# Substitutions in an antibody Fv against a Reelin domain-containing protein

The target is a Reelin domain-containing protein from Salmoninae, with the sequence: MLPGNSFHGSTGQSSSSPYTVTVNQTNYQPGDTIQVTLSGTFTYRGFLLEAHEEGQNKAVGTFSLGSGTGIVLVPCNGIAASGVSQSINQPRSSVTVTWTAPYSSSLGNIIVKSTFMQTSSVFWIAVPSMTVNRLSSIVNNNYSSYYNNYSSYYNNYCS

The starting Fv, numbered sequentially along its heavy (H:) and light (L:) chains, is: VH: EVQLVESGGGLVQPGRSLTLSCGASGFTFSRYEMHWVRQAPGKGLEWVSGIEGFDNDGGYADSVKGRFIISRDNAKNSLYLHMRSLTAEDTALYYCAKFLAYSDDDDDSGDYWGQGTLVTVSS VL: QSVLTQPPSVSAAPGQKVAISCSGSTSNIGRNFVSWYQQFPGTAPKLLLYDNSRPPSGIPDRFSGSKSGTSATLGITGLQTGDEAVYFCSTGTDDFFEELFGGGTKLTVL

Structure prediction before any mutation:
């Protein structure tokens, strides 16, 4: 069992993340593809990557893996391929995947987030990218709290 | 050029302690997990211990738990194995190793091993 | 006895091919990628294959690997006398950091 079982009874680290979630563009329109890179100053042995509308706790859009190995697409909130997880307990220094924005007239800004697990006891929850702004958006950008909460993250682990 | 150079091996009596060192160069030492793997004379490879770069969190084979402590000093590019309560079953060539880490860019995170340092535990 | 089971030895003539098996369990090979190492006498092990079948730079394509269920296989074609060595499989487990090694297979090229 990947990160869910490994987080039993623990909260994530409160120190600043040694890992980053990098996007190749900070604006989007429906149907755009955005490359997302997971990297950092140490290797990691697990991750869970999702994209959320800013201020919301629901995964949006879909991912594709390219040629990456030891990673899998996971469904979140009934949406196929809406998350990416590491499927193998082996150290990794980087991975790049592609996110595709859904065709929605109402979706606002998004933030791509990943939990990173260095070990079963050393992890950082919901490390955010820069905001990816919706071009020509009319959606209210008010952000409800999305906190580093082990319990909340665990419940979003998509079955 | 990546180099891992082990030292500190030798002949010790059962029940005594010994500390092994490994000096690393040619890669960003602090980024990667480091491991000790041993090989008894004429035998196969046995993983002993591994350690992360961030918090010195580590793991141990059951055969050495409670007796061995792995540590690292990232400022000195050095890995250590502190061995206590040695027995004849600990006699082996001890390798310092960096296992391959996965990357999908050009940053090579290859697999590297030292030549080993021999520990002989004999009464 | 190693958790990963390999035949203790195999042999074949120059130019021929061999397969070296590695048997494990669901909790190791079944869930993890397999690596293969080559070790000549008096030297450190050298990685031949990782990710079940991928060679690092500099490994000839006559070395191949596969995994099925809880077993893995190293294939070597076009055998050369310089291929005489001990070959180890390795894989991870559910425990962080742990690596398992097979007992090793001595290849003799006759």
């Amino acid at each position: 069992m990947l990160p869910g079982n490994s987080f039993h009874g623990s909260t994530g680290q409160s120190s600043s993340s040694p890992y980053t979630v990098t996007v190749n563009q900070t604006n989007y329109q429906p149907g755009d593809t955005i490359q997302v890179t997971l990297s950092g100053t140490f290797t990691y042995r697990g991750f869970l990557l999702e994209a959320h509308e800013e201020g919301q706790n629901k995964a949006v859009g879909t991912f594709s893996l390219g040629s990456g190995t030891g990673i899998v697409l996971v469904p979140c909130n009934g949406i196929a391929a809406s998350g990416v997880s590491q499927s193998i307990n082996q150290p990794r220094s980087s991975v790049t995947v592609t996110w595709t924005a859904p065709y929605s007239s109402s979706l606002g800004n998004i933030i791509v987030k990943s939990t990173f697990m260095q070990t079963s006891s050393v992890f950082w929850i919901a490390v955010p990218s820069m905001t990816v702004n919706r071009l020509s958006s009319i959606v209210n950008n008010n952000y409800s709290s999305y906190y580093n909460n082990y319990s909340s993250y665990y419940n979003n682990y998509c079955s | 050029e990546v180099q891992l150079v082990e030292s500190g091996g030798g002949l010790v009596q059962p029940g005594r302690s010994l500390t092994l060192s490994c000096g690393a160069s040619g890669f960003t030492f602090s980024r990667y997990e480091m491991h000790w793997v041993r090989q008894a004379p004429g035998k196969g490879l046995e993983w002993v211990s591994g350690i992360e770069g961030f918090d010195n969190d580590g793991g141990y084979a059951d055969s050495v738990k409670g007796r061995f402590i792995i540590s690292r000093d990232n400022a000195k590019n050095s890995l250590y194995l502190h061995m206590r309560s040695l027995t004849a079953e600990d006699t082996a060539l001890y390798y310092c190793a960096k296992f391959l880490a996965y990357s999908d860019d050009d940053d090579d995170s290859g697999d590297y091993w030292g030549q080993g340092t021999l520990v002989t535990v004999s009464s | 006895q190693s958790v990963l089971t390999q035949p203790p030895s195999v042999s074949a003539a120059p130019g021929q091919k061999v397969a070296i098996s590695c048997s494990g369990s669901t909790s190791n090979i079944g869930r993890n990628f397999v690596s293969w190492y080559q070790q000549f006498p008096g030297t450190a092990p050298k990685l031949l294959l990782y990710d079940n079948s991928r060679p690092p730079s500099g490994i000839p394509d006559r070395f191949s690997g596969s995994k099925s269920g809880t077993s893995a296989t190293l294939g070597i074609t076009g055998l050369q006398t310089g291929d005489e060595a001990v070959y180890f499989c390795s894989t991870g487990t559910d425990d962080f950091f742990e690596e398992l090694f097979g007992g090793g297979t001595k290849l003799t090229v006759l």

All structures here are predicted, and every binding outcome is computed from them rather than measured.

## Trial 1: H:Y102M

When H:Y102M is introduced into the starting design, predicted binding improves. In CDR-H3, H:Tyr102 packs against target Gln90 and Arg92, while its backbone hydrogen-bonds to Pro91 and Ser93. Methionine keeps all of this, and elsewhere H:Glu52 loses its packing on target Thr119. The contacts do not explain the gain, though a slimmer side chain may fit this loop more easily. The variant becomes the running best.

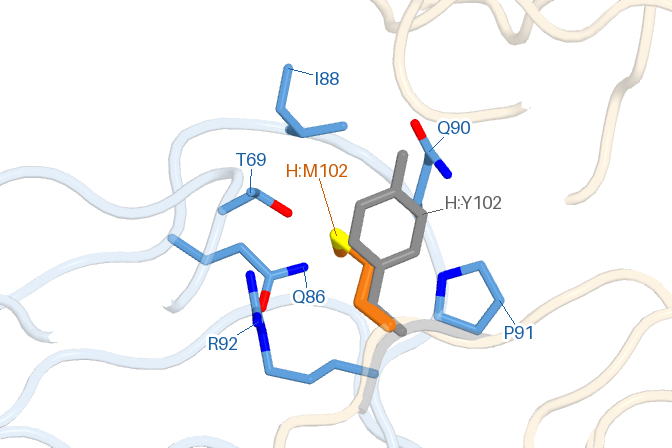
H:Y102M near target Gln90, Pro91 and Arg92, with the old side chain gray, the new one orange and target residues blue. Each close-up shows one of several predicted models, with close polar atoms joined by dashes; the description keeps to bonds found in a majority of the models.

## Trial 2: H:E52K

For the H:E52K variant, the predicted verdict is a severely impaired binder. H:Glu52, in CDR-H2, only grazes target Gln118, and lysine reaches Thr119 and Val122 as well without settling against them. H:Phe54 meanwhile loses its packing on target Trp124, and L:Phe96 on Gln118. A long, positive side chain probably suits this uncharged patch poorly and unsettles its neighbors. The running best stays.

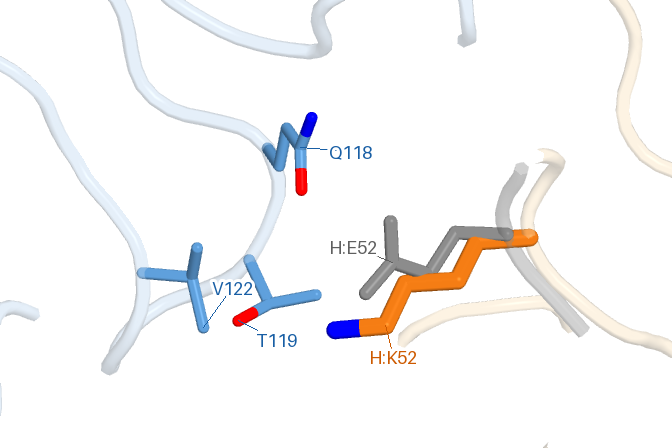
H:E52K beside target Gln118, Thr119 and Val122.

## Trial 3: H:S30R and L:N32R

Carrying H:S30R and L:N32R, the modelled complex appears far less stable than the running best. Position H:30 skims target Thr41 and Phe42 before and after. L:Asn32 lies lightly against target Ile88 and Asn89, and arginine there brushes only Asn89.

The backbones of L:Thr93 and L:Asp95 stop hydrogen-bonding to target Asn89, although L:Phe96 now packs on it, and H:Asp105 releases Ser94. A bulky arginine in CDR-L1 may disturb the hold on Asn89, but the two substitutions cannot be separated. Neither is kept.

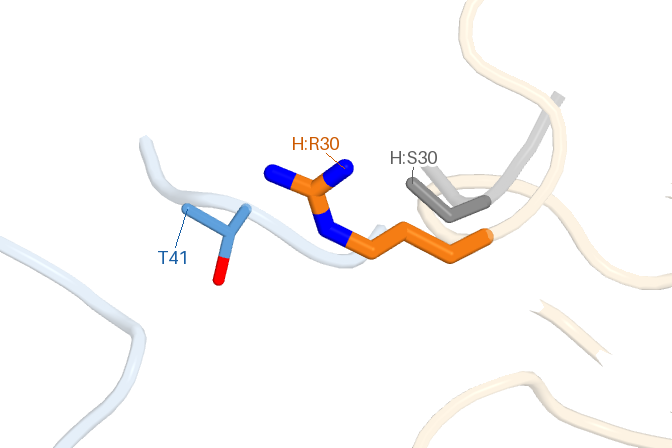
H:S30R next to target Thr41.

## Trial 4: H:M102Y and L:D95N

After H:M102Y and L:D95N, the predicted affinity is lower. The restored tyrosine packs on target Thr69 and Arg92, giving up methionine's contact with Gln90 and part of the backbone bonding to Ser93. In CDR-L3, L:Asn95 lacks the backbone hydrogen bond that aspartate makes to target Asn89, and H:Arg31 also lets go of Gly40. Reversing trial 1 could account for the decline, so the asparagine's share is unknown. The running best is unchanged.

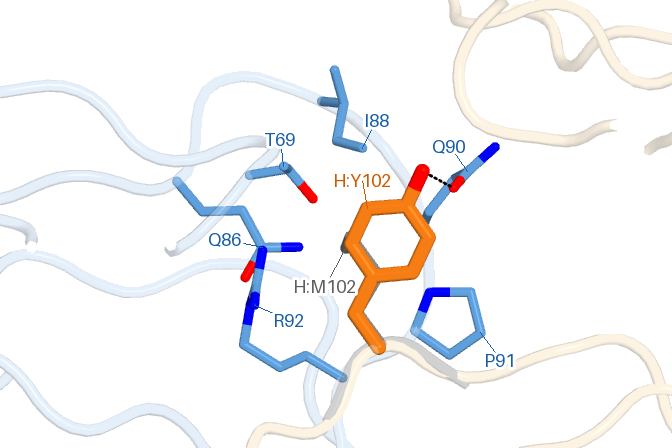
H:M102Y among target Thr69, Gln90, Pro91 and Arg92.

## Trial 5: L:D94S and L:F96H

The prediction flags L:D94S with L:F96H as a possible large loss of affinity. The variant finds no reliable binding position, so its contacts cannot be read. In the running best, L:Asp94 merely brushes target Asn89, whereas L:Phe96 packs against Arg45, Gln118 and Thr119. Trading that broad nonpolar ring for a smaller, polar one is the likelier cause, though it is not tested alone. The pair is dropped.

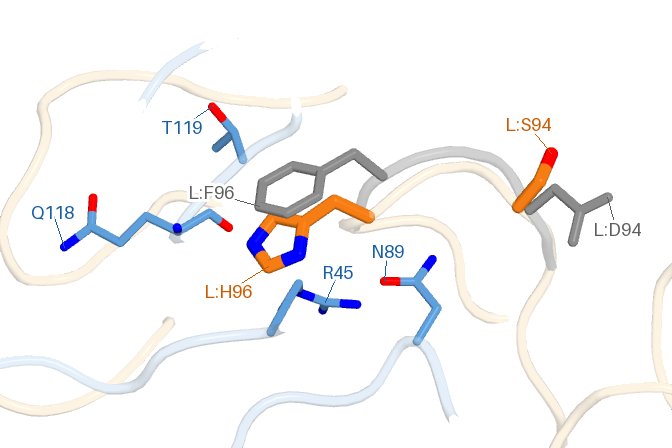
L:F96H and L:D94S laid onto the earlier design's pose, near target Arg45, Asn89, Gln118 and Thr119.

## Trial 6: H:E33W and H:D105E

In this model, H:E33W and H:D105E appear to leave the Fv much worse at binding, with no dependable docked arrangement. Beforehand, H:Glu33 in CDR-H1 forms a salt bridge with target Arg45 and packs on Pro91, while H:Asp105 in CDR-H3 hydrogen-bonds to Ser94. Tryptophan removes the arginine's charge partner and adds considerable bulk. That seems more disruptive than lengthening an aspartate, but neither change is isolated, and both are discarded.

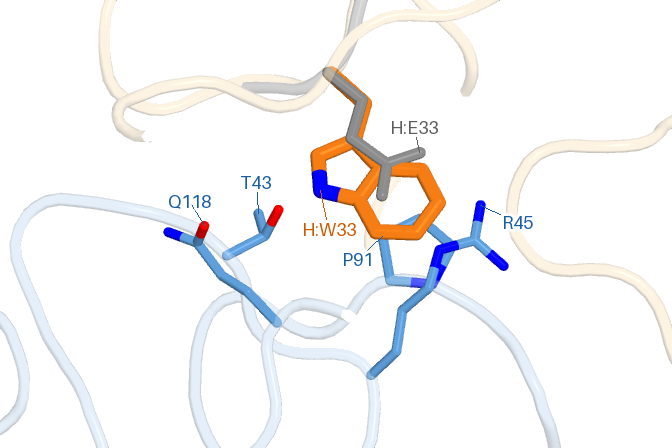
H:E33W laid onto the earlier design's pose, near target Thr43, Arg45, Pro91 and Gln118.

## Trial 7: H:R31I

When H:R31I enters the running best, predicted binding declines sharply and the Fv no longer docks convincingly. H:Arg31, in CDR-H1, hydrogen-bonds to the backbone of target Gly40, packs along Thr41 and Phe42, and pairs backbone to backbone with Thr43. Isoleucine is shorter, branched and unable to donate a side-chain hydrogen bond, so it probably cannot secure this stretch. Arginine stays.

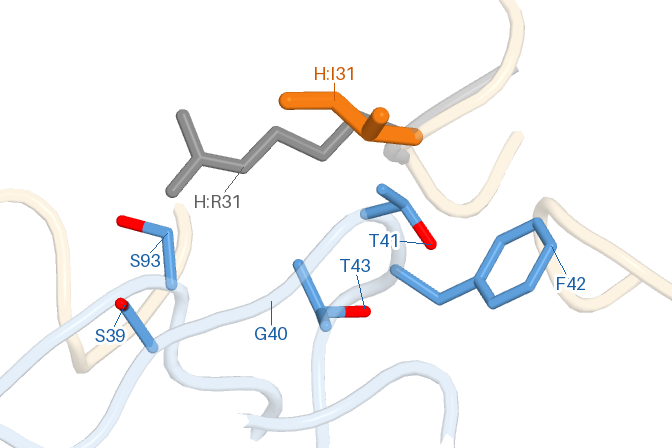
H:R31I laid onto the earlier design's pose, beside target Gly40, Thr41, Phe42 and Thr43.

## Trial 8: H:E52I and H:M102L

For H:E52I with H:M102L, the computed verdict is an improved binder. Where glutamate only grazes target Gln118, H:Ile52 packs against Gln118, Thr119 and Val122, although H:Phe54 gives up its own contact with Gln118. H:Leu102 reproduces methionine's packing and backbone bonds.

The new packing suggests that this patch prefers a compact hydrophobic residue to either charge tried, since a charged group must shed water to fit against it. Neither substitution is tested alone, so credit belongs to the pair, which is carried forward as the new running best.

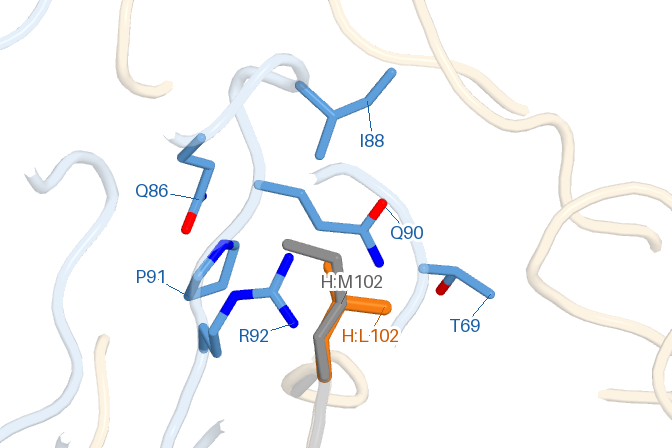
H:M102L near target Gln90, Pro91 and Arg92.

## Trial 9: H:Y32K

Carrying H:Y32K, the complex is predicted to be much less stable than the running best. H:Tyr32, in CDR-H1, packs on target Thr43, whereas lysine makes no consistent contact. Neighboring H:Arg31 loses its backbone pairing with Thr43, and H:Ile52 shifts from target Thr119 and Val122 toward Phe42 and Thr43. The ring may help hold the loop in position in a way that a flexible, charged chain cannot. Tyrosine is retained.

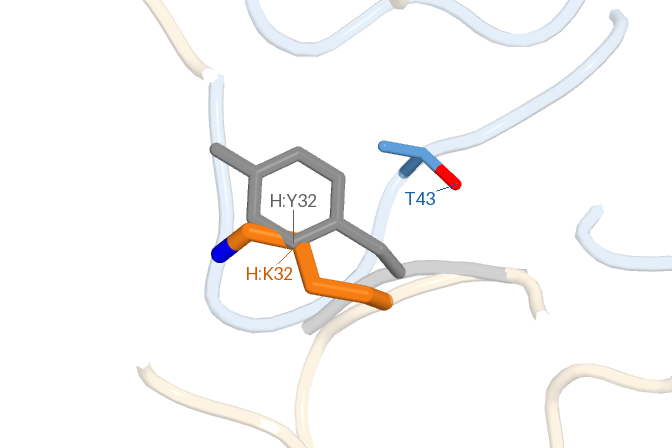
H:Y32K beside target Thr43.

## Trial 10: H:D105Y

After H:D105Y, the expected affinity is about the same. Aspartate hydrogen-bonds to target Ser94, and tyrosine packs against that residue instead. Either the packing compensates or the bond contributes little, as is common when water can take its place. The running best stands.

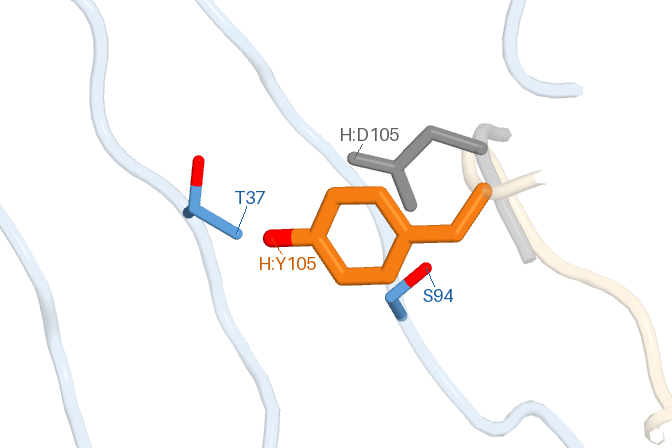
H:D105Y near target Thr37 and Ser94.

## Trial 11: H:F54Y and L:F97R

H:F54Y with L:F97R is flagged in the model as a possible steep drop in affinity. H:Phe54, in CDR-H2, packs on a hydrophobic cluster of target Phe42, Val122 and Trp124, and tyrosine here keeps only Phe42. In CDR-L3, L:Arg97 retains phenylalanine's packing on target Thr119 and adds a hydrogen bond to Ser121.

Further bonds appear to target Asn89, Gln90 and Ser120. However, H:Ile52 leaves Val122, H:Asp57 stops bonding to Thr119, and H:Arg31 comes off Thr41. The added polar contacts seem a poor exchange for the lost packing. This trial cannot separate the substitutions, and neither is kept.

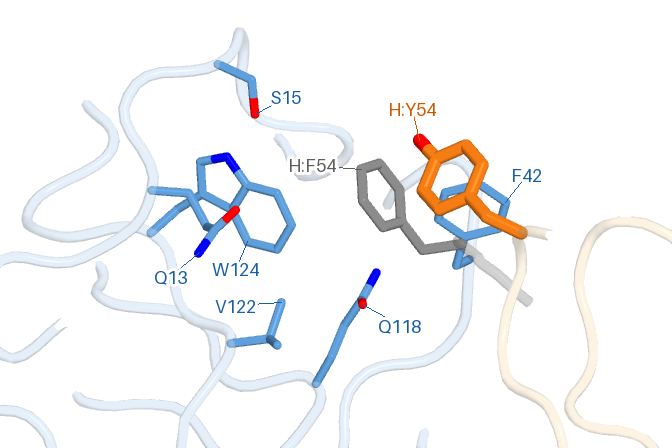
H:F54Y near target Phe42, Val122 and Trp124.

## Trial 12: H:D55N and H:D104P

In this model, H:D55N and H:D104P appear to leave binding no better or worse. Position H:55 only brushes target Val122 with either residue. H:Asp104 packs on target Val95 and hydrogen-bonds to the Thr96 backbone, while proline just grazes Ser94. Bonds from H:Ser103 to target Ser94 and from L:Asp51 to Thr69 also disappear. These contacts may be dispensable, or something unseen, such as proline stiffening CDR-H3, may offset their loss. The running best remains.

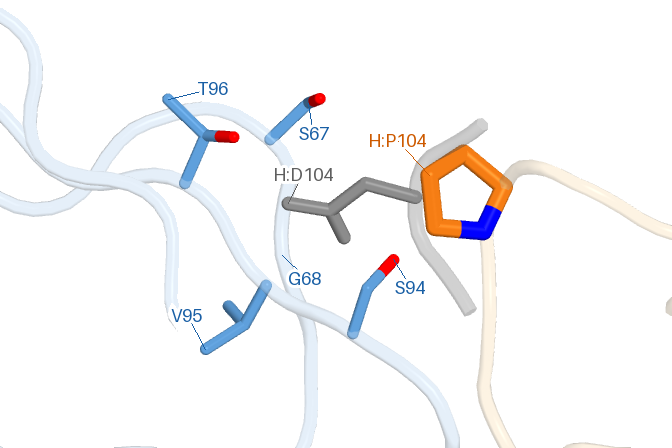
H:D104P beside target Ser94, Val95 and Thr96.

## Trial 13: H:Y32H

With H:Y32H in the running best, predicted binding holds steady. Histidine touches target Thr43 more lightly than tyrosine does, H:Ala101 gains packing on Arg92, and H:Asp105 loses its bond to Ser94. Set beside the lysine result, this suggests that a flat ring at H:32 matters more than close packing on Thr43. The substitution is not adopted.

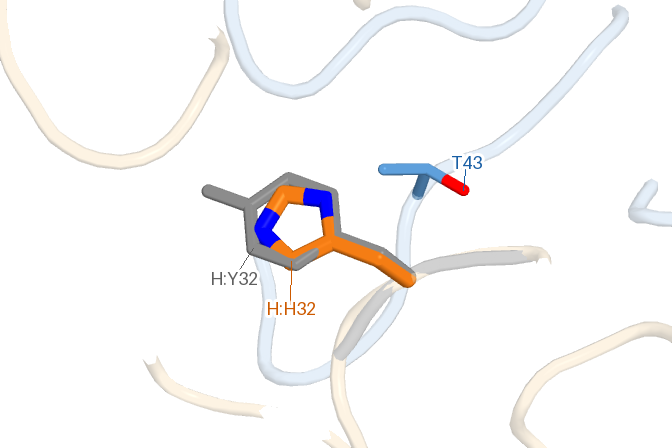
H:Y32H next to target Thr43.

## Trial 14: H:L100H

The predicted verdict on H:L100H is an equivalent binder. Leucine and histidine at this CDR-H3 position each just skim target Gln90 and Pro91. H:Asp57 gains packing on target Thr119, while H:Asp105 and L:Asp51 lose their bonds to Ser94 and Thr69. A side chain so lightly engaged probably has room to vary. Leucine stays.

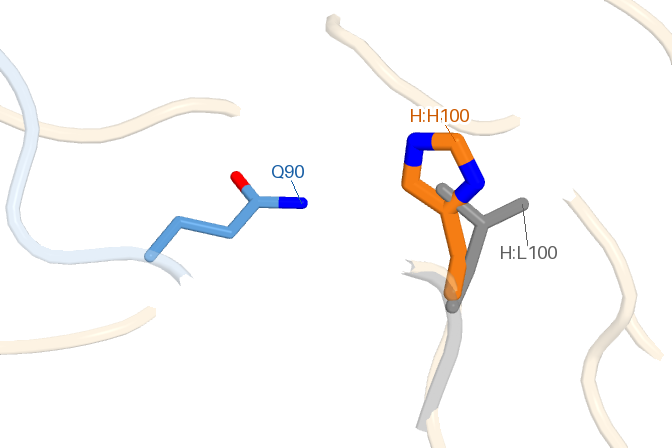
H:L100H near target Gln90.

## Trial 15: H:F54Y

Carrying H:F54Y alone, the modelled complex appears as stable as the running best. Tyrosine now preserves the packing on target Phe42, Val122 and Trp124, and adds hydrogen bonds to Ser15 and, through its backbone, Gln118. H:Asp105 again releases Ser94. The extra bonds bring no net predicted gain, so phenylalanine stays. Because tyrosine is tolerated by itself, the loss in trial 11 points to L:F97R, alone or in combination with it.

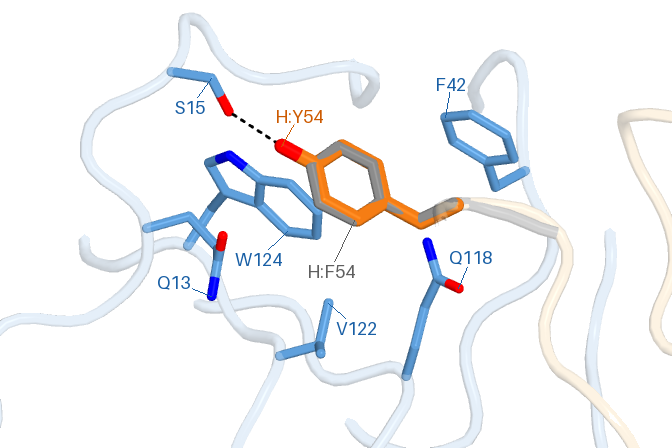
H:F54Y among target Ser15, Phe42, Gln118, Val122 and Trp124.

## The best design

The overall best comes from trial 8 and differs from the start by H:E52I and H:Y102L. It is predicted to bind far better than the starting Fv, with a confidently modelled interface.

Its sequence is: VH: EVQLVESGGGLVQPGRSLTLSCGASGFTFSRYEMHWVRQAPGKGLEWVSGIIGFDNDGGYADSVKGRFIISRDNAKNSLYLHMRSLTAEDTALYYCAKFLALSDDDDDSGDYWGQGTLVTVSS VL: QSVLTQPPSVSAAPGQKVAISCSGSTSNIGRNFVSWYQQFPGTAPKLLLYDNSRPPSGIPDRFSGSKSGTSATLGITGLQTGDEAVYFCSTGTDDFFEELFGGGTKLTVL

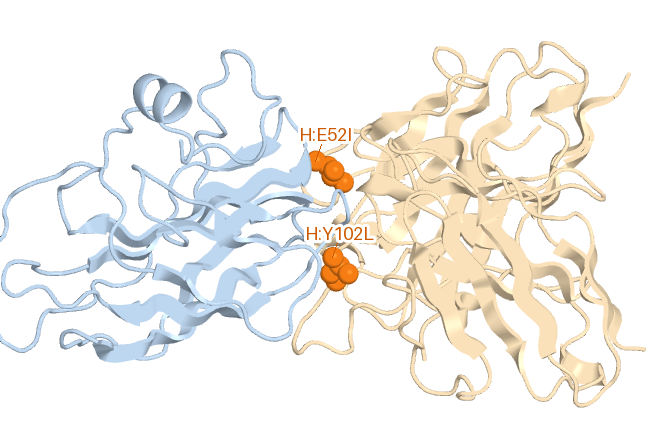
The whole final complex, with the target pale blue, the binder pale orange and side chains that differ from the start as orange spheres.

## What this target wants from a binder

Along target Gly40 to Thr43, the predictions favor arginine at H:31 and a ring, tyrosine or histidine, at H:32. Around target Arg45, they favor keeping the salt bridge from H:Glu33 and the packing of L:Phe96, although each is changed only within a pair.

On the surface formed by target Phe42, Gln118, Thr119, Val122 and Trp124, they favor a compact hydrophobic residue such as isoleucine at H:52, phenylalanine or tyrosine at H:54, and phenylalanine at L:97. Against target Gln90 to Ser93, they favor leucine or methionine at H:102 with its backbone bonds intact. The CDR-L3 backbone bonds to target Asn89 also look worth preserving.

Positions H:55, H:100, H:104 and H:105 appear tolerant, with no predicted gain from the changes tried. The predictions argue against isoleucine at H:31, lysine at H:32 or H:52, and exchanging hydrophobic packing for extra hydrogen bonds. Every variant that introduces lysine or arginine is predicted to bind far worse, so added positive charge at this interface calls for caution.